Mutating a nanobody against the ribosomal silencing factor RsfS

The starting design is a 126-residue nanobody that rests all three of its CDR loops on RsfS from Chloroflexota. Every structure here comes from a model, and the effects on binding are predicted from those modelled interfaces, not measured.

Target: MQNSTTFARHLVELVADKQAEDIVLLELAKVSVLADYFIMATANSERQIKAITDYAQAESAKDDRKALHVEGDTNSGWVLLDYGDVVLHVMSPTQRAYYRLEDLWRQAPMLLKIQ

Starting design: QVQLVESGGGPVEAGGSLRLSCAASGRSIGKYAFAWFRQAPGKEREFLSVLSWSSGRTSIADSVKGRFTMSRDPAKITVYLQMNGLKPEDTAVYYCAAVLLVLGPNSREASSYDDWGQGTQVTVSS

Computed backbone of the complex, before any changes:
């Protein structure tokens, strides 16, 4: 099983492969006990949200990483994949802008930002 | 938003145990963190524990570690606070609170929580 950092970076690659935009990887270790990493990614349609989340689940399962919980549906504009140590958020542009997550988590190191 | 209803409080003798329940309802429960706080008369609310619904991952305040544990039951959409070895100092109103996981960077602070229950009274006699 990959350690949490390697897995989080791999999830970033997977969502980028499906053309997610505005991908951010945050290290939460010093600001939250509820996860080690957040990944936030923007998808521009319900179809793309589904494609990204299905692909991430299928590929992560090959690494012996199955999501503990999946929350939300594609028509809500926000699907959460919770692996325990790493939480992936795939959001519509509207949901991404509404929550302003980078501002809320500004104390957390941003390890990666793509496009 | 989430609606929260606490229950299970009441009088208990020192050394005794209680289990508090917080029934949750609303959309997308799995996106929320849930917490227990307490407030004794004349004091500020004190953080006790927090739980991520989706992972079940928890953290507990040092002041009650070893005596209190937090858990959840997905079938009943309920979080619990198991309190053992109760002391008169544990007398307080106990509150359940919730916030979206992505919005709670300071999960130990009461001001980080958007949804609150009405509270349930715990009274520990000596």
């Amino acid at each position: 099983m990959q350690n949490s950092t390697t897995f989080a970076r791999h999830l970033v690659e997977l969502v980028a492969d499906k053309q997610a935009e505005d991908i951010v990887l945050l290290e939460l270790a010093k600001v939250s006990v509820l996860a080690d990493y957040f990944i936030m990614a923007t998808a521009n349609s319900e179809r793309q949200i589904k494609a990204i989340t299905d692909y991430a689940q299928a590929e992560s399962a090959k690494d012996d990483r199955k999501a503990l919980h999946v929350e939300g549906d594609t028509n809500s504009g926000w699907v959460l994949l919770d692996y325990g140590d790493v939480v992936l958020h795939v959001m519509s542009p509207t949901q991404r802008a509404y929550y302003r997550l980078e501002d809320l988590w500004r104390q957390a190191p941003m390890l990666l930002k793509i496009q | 938003q989430v609606q929260l209803v606490e229950s299970g409080g009441g009088p208990v003798e020192a050394g005794g145990s209680l289990r508090l329940s917080c029934a949750a309802s609303g959309r997308s429960i799995g996106k929320y963190a849930f917490a227990w706080f307490r407030q004794a008369p004349g004091k500020e609310r004190e953080f006790l524990s927090v739980l991520s619904w989706s992972s079940g991952r928890t953290s507990i305040a040092d002041s009650v570690k070893g005596r209190f544990t937090m858990s959840r039951d997905p079938a009943k959409i309920t979080v619990y606070l198991q309190m053992n070895g109760l002391k008169p100092e544990d007398t307080a109103v106990y509150y359940c609170a919730a916030v979206l996981l992505v919005l709670g960077p300071n999960s130990r602070e009461a001001s980080s929580y958007d949804d609150w229950g009405q509270g349930t009274q715990v009274t520990v006699s000596s």

Numbering runs sequentially along each chain and follows no antibody scheme. CDR1 lies near the target's Glu71 and Trp78, while CDR2 meets its Val33 to Asp36 loop and Asp82. CDR3 reaches from the strand residues Trp78 and His89 to the helical Tyr99, Leu101, Leu104 and Trp105. Mutations are always in the binder and are made on the template, the best design so far.

What follows from mutating lysine 31 to serine and leucine 103 to arginine? Lys31 in CDR1 lies against the target's Glu71 and Trp78, hydrogen bonding to the latter's backbone. Leu103 in CDR3 meets the target's Tyr99 and Leu104.

Prediction: The pair is deleterious, and no reliable pose emerges. A charge may suit the hydrophobic surroundings of position 103 poorly, but neither mutation is tested alone.

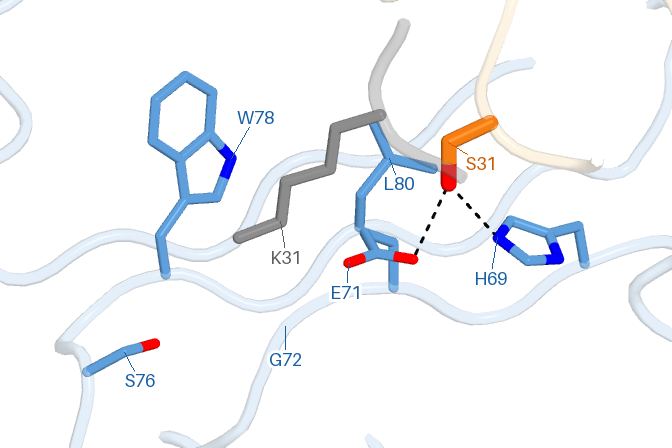
Lysine 31 to serine near the target's Glu71 and Trp78, with the old side chain gray, the new one orange and target residues blue. These views use one predicted model apiece and draw its polar contacts as dashes; a bond that most other predictions lack is treated as absent in the text.

How does leucine 100 to phenylalanine fare? This CDR3 leucine rests against the target's Trp78 and Tyr99.

Prediction: The modelled interaction gets weaker, and the binder's placement becomes uncertain. A rigid ring may not fit where the leucine does.

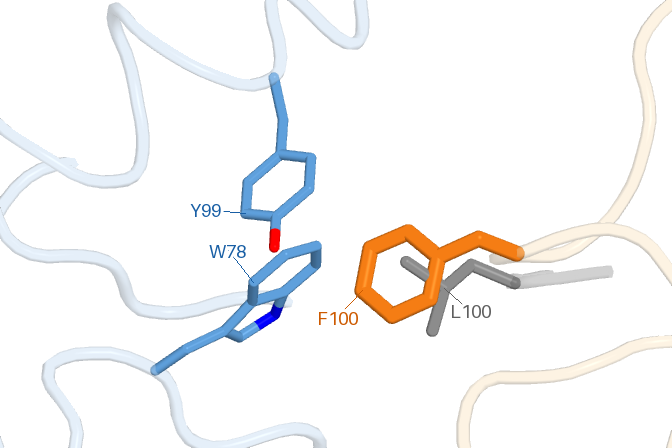
Leucine 100 to phenylalanine beside the target's Trp78 and Tyr99.

What about valine 50 to phenylalanine? Val50, in CDR2, touches the target's Leu34.

Prediction: This design is a poorer predicted binder, without a trustworthy pose. The ring perhaps crowds the space that receives Leu34.

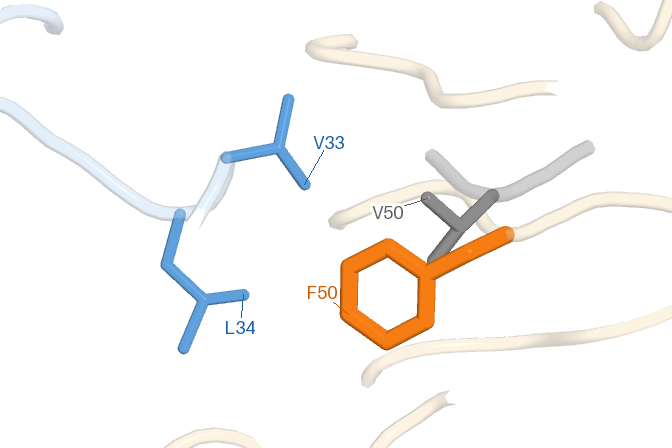
Valine 50 to phenylalanine beside the target's Val33 and Leu34.

What does glycine 104 to lysine do? This CDR3 glycine only grazes the target's Trp105.

Prediction: The mutation is predicted to be neutral. The lysine finds no lasting partner, suggesting that it stays clear of the interface.

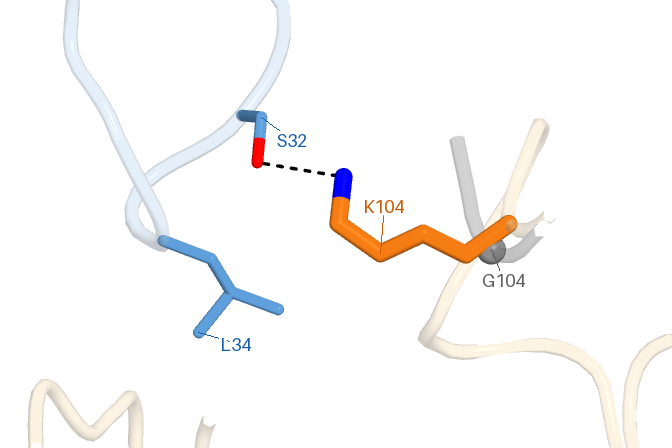
Glycine 104 to lysine near the target's Ser32 and Leu34.

How do serine 55 to asparagine and valine 102 to tyrosine combine? The backbone of Ser55 in CDR2 hydrogen bonds to the target's Asp82. Val102 in CDR3 sits against the target's Trp78, His89 and Leu101, with a backbone hydrogen bond to Trp105.

Prediction: Modelled binding hardly changes. Asn55 bonds to Asp82 and the backbones of Leu34 and Gly84. Tyr102 keeps the Trp105 bond but trades the valine's other partners for the target's Phe38. These changes may cancel, and the template stays.

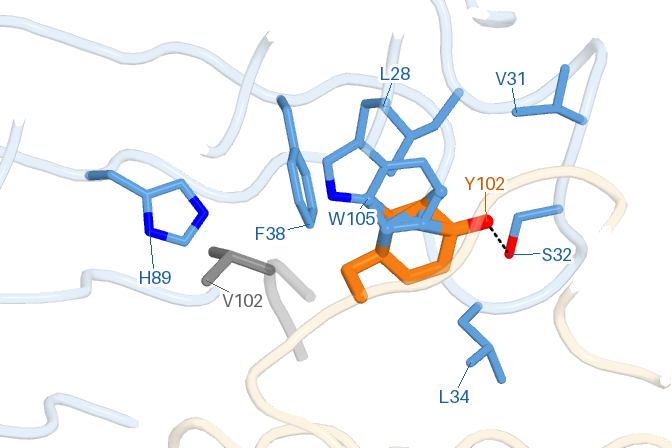
Valine 102 to tyrosine among the target's Leu34, Phe38, His89 and Trp105.

What happens with glycine 30 to serine and serine 55 to isoleucine? Both original residues hydrogen bond through their backbones, Gly30 to the target's Glu71 and Ser55 to its Asp82.

Prediction: The result is a predicted loss, with no dependable pose. Either reduced flexibility in CDR1 or a greasy side chain beside an acidic patch could be responsible.

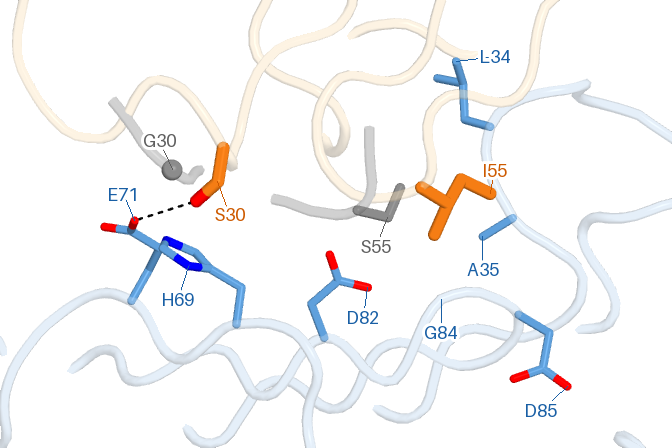
Serine 55 to isoleucine and glycine 30 to serine, with the target's Glu71, Asp82 and Gly84.

And serine 54 to aspartate with glycine 104 to leucine? Ser54 in CDR2 touches the target's His69 and hydrogen bonds to its Asp82, while Gly104 skims Trp105.

Prediction: Together they are deleterious, leaving the modelled pose in doubt. Repulsion between the new aspartate and Asp82 is plausible, though the leucine may contribute.

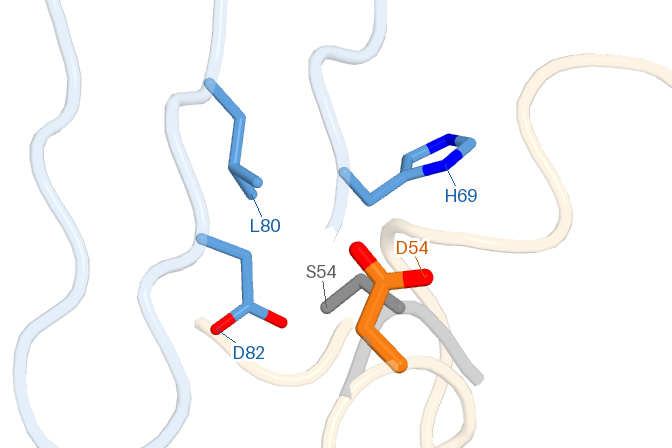
Serine 54 to aspartate near the target's His69, Leu80 and Asp82.

What comes of lysine 31 to leucine and proline 105 to leucine? Lys31 engages the target's Glu71 and Trp78, and Pro105 in CDR3 leans on its Trp105.

Prediction: The design is about level with the template, which is retained. Leu31 gives up the hydrogen bond but adds contact with the target's Leu80, and Leu105 meets the target's Leu104 instead of Trp105. The lysine's charge therefore seems dispensable.

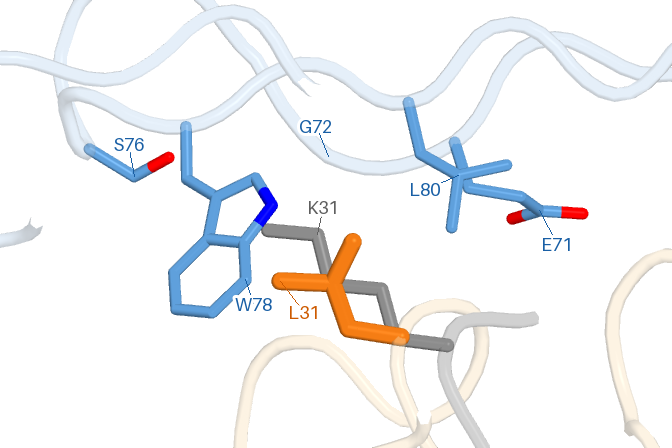
Lysine 31 to leucine beside the target's Glu71, Trp78 and Leu80.

What if the mutations are lysine 31 to proline and proline 105 to alanine? Again, Lys31 starts against the target's Glu71 and Trp78, and Pro105 against its Trp105.

Prediction: The modelled interaction gets stronger, and this design becomes the template. Pro31 keeps only the Glu71 contact, while Ala105 touches both Leu104 and Trp105 of the target. CDR1 loses other contacts with Glu71, so contacts alone do not explain the gain. Altered loop shape might, through either mutation.

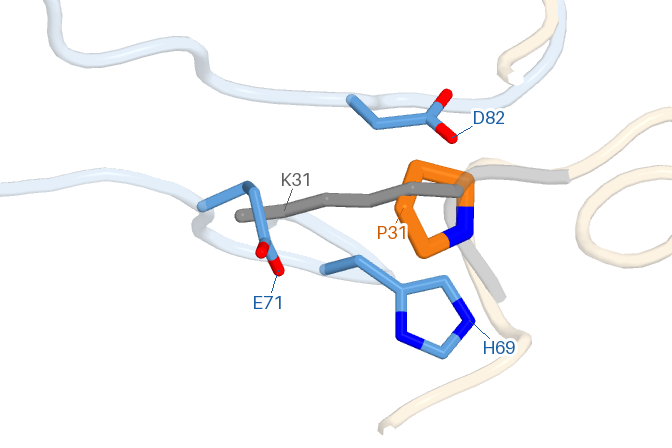
Lysine 31 to proline near the target's His69, Glu71 and Asp82, with the old binder laid onto the new pose.

How does valine 102 to threonine perform? In this template the valine is surrounded by the target's Phe38, Trp78, His89 and Leu101, and its backbone bonds to Trp105.

Prediction: It brings a large predicted gain and is carried forward. Thr102 keeps all those contacts except Phe38 and adds a hydrogen bond to His89. Threonine has nearly valine's shape, so it probably fills the same space while giving the histidine a polar partner.

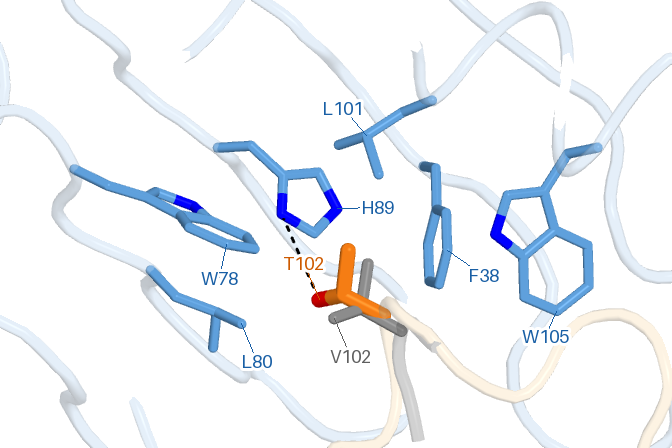
Valine 102 to threonine among the target's Trp78, His89, Leu101 and Trp105.

What is the effect of proline 31 to tyrosine with leucine 100 to valine? Pro31 now touches the target's His69, Glu71 and Asp82, and Leu100 its Trp78.

Prediction: This is a far poorer predicted binder. Val100 still meets Trp78, and Tyr31 reaches Glu71, Trp78 and Leu80, bonding to the Trp78 backbone. However, the binder's Thr102 loses its bond to His89, so one or both mutations may shift CDR3.

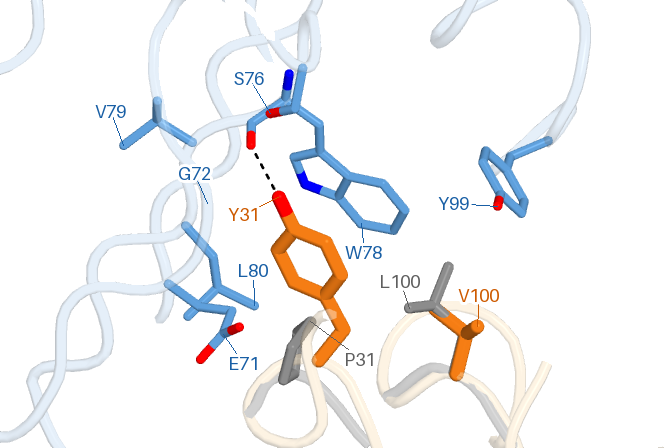
Proline 31 to tyrosine and leucine 100 to valine near the target's Glu71, Trp78 and Leu80, with the old binder laid onto the new pose.

How does threonine 102 to asparagine compare? The threonine contacts the target's Trp78, His89 and Leu101 and hydrogen bonds to His89 and, by its backbone, Trp105.

Prediction: The modelled interaction gets much weaker. Asn102 touches the target's Trp78, Leu80 and His89 but loses Leu101 and both hydrogen bonds. Polarity without the right shape appears insufficient.

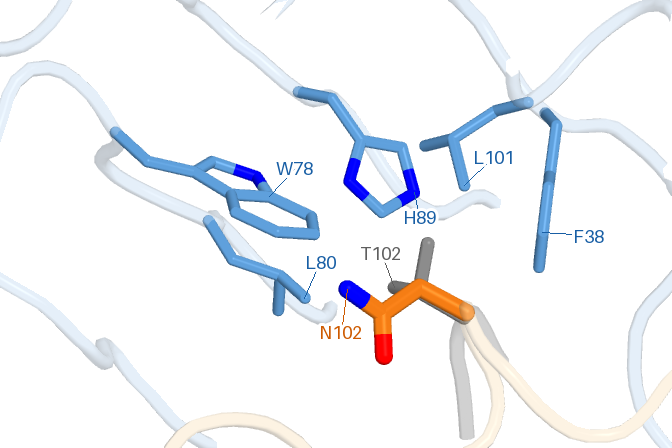
Threonine 102 to asparagine among the target's Trp78, Leu80 and His89.

What about leucine 103 to phenylalanine with glycine 104 to alanine? Leu103 now touches only the target's Tyr99, and Gly104 brushes its Leu34 and Trp105.

Prediction: The pair is predicted to be beneficial, and both join the template. Phe103 spreads across the target's Trp78, Tyr99, Leu101 and Leu104, while Ala104 stays marginal. Fuller coverage of this hydrophobic patch is the likely reason, though the phenylalanine is not tested alone.

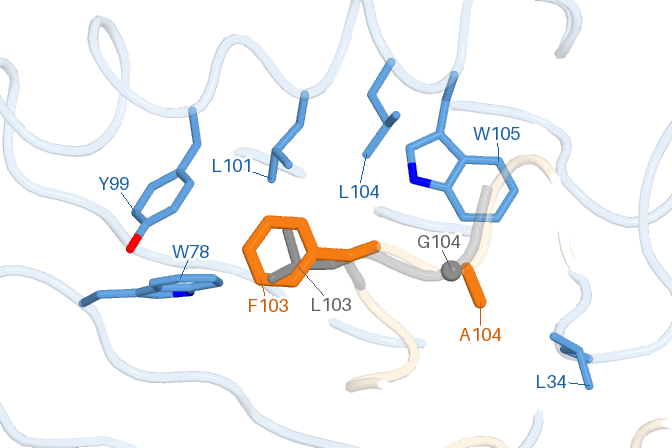
Leucine 103 to phenylalanine and glycine 104 to alanine, with the target's Trp78, Tyr99, Leu101 and Leu104.

What does threonine 102 to methionine do? Thr102 still nestles among the target's Trp78, His89 and Leu101, bonded to His89 and Trp105.

Prediction: The mutation is deleterious. Met102 keeps those neighbors and the backbone bond and adds the target's Phe38, but loses the His89 hydrogen bond. Extra hydrophobic contact apparently cannot replace it.

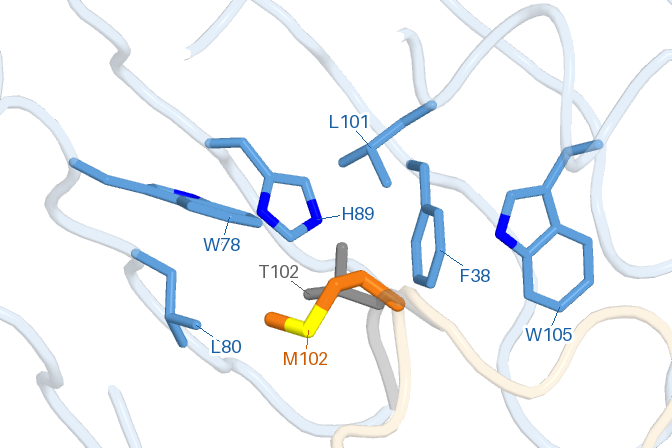
Threonine 102 to methionine among the target's Phe38, Trp78, His89 and Leu101.

How do serine 55 to asparagine and alanine 104 to glycine fare? Ser55 now rests on the target's Gly84, and Ala104 lies at the edge of its Leu34 and Trp105.

Prediction: The pair is neutral, so the template stands. Asn55 bonds to the backbones of Leu34 and Gly84, possibly just replacing bonds to water, and Gly104 remains peripheral. This is consistent with Phe103 supplying the earlier gain.

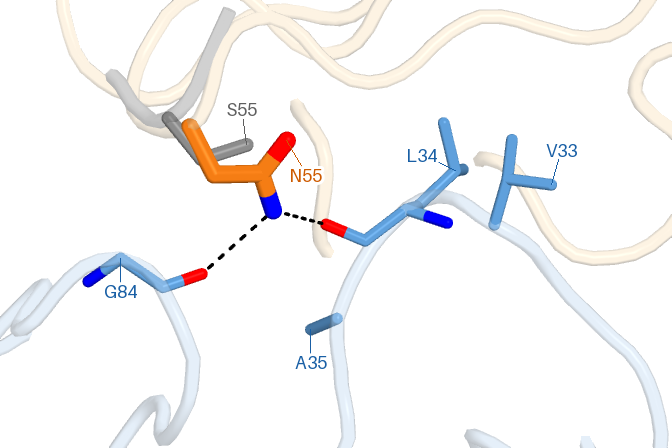
Serine 55 to asparagine near the target's Leu34, Ala35 and Gly84.

The best design overall carries Pro31, Thr102, Phe103, Ala104 and Ala105. It is a far better predicted binder than the start, and its interface is modelled with confidence.

Final design: QVQLVESGGGPVEAGGSLRLSCAASGRSIGPYAFAWFRQAPGKEREFLSVLSWSSGRTSIADSVKGRFTMSRDPAKITVYLQMNGLKPEDTAVYYCAAVLLTFAANSREASSYDDWGQGTQVTVSS

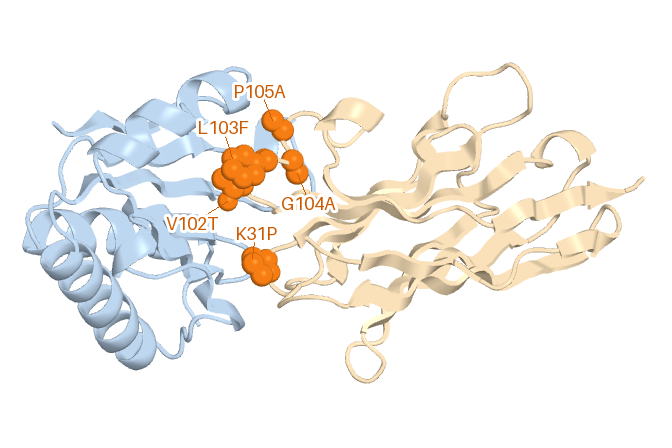
The final complex, with the target pale blue, the binder pale orange and side chains that differ from the start as orange spheres.

The predictions favor a binder anchored by CDR3. Binder position 102 does best with threonine, compact and able to hydrogen bond to the target's His89, and less well with valine, methionine or asparagine. Position 103 appears to favor an aromatic ring over the target's Trp78, Tyr99, Leu101 and Leu104. Proline 31 and alanine 105 are favored as a pair, while position 104 seems to matter little. In CDR2, the favored design keeps Val50 against the target's Leu34, Ser54 bonded to Asp82 and Arg57 in a salt bridge with Asp36. The predictions argue against phenylalanine at 50 or 100 and, less certainly because these come only in pairs, against arginine at 103, aspartate at 54, isoleucine at 55, and tyrosine 31 with valine 100.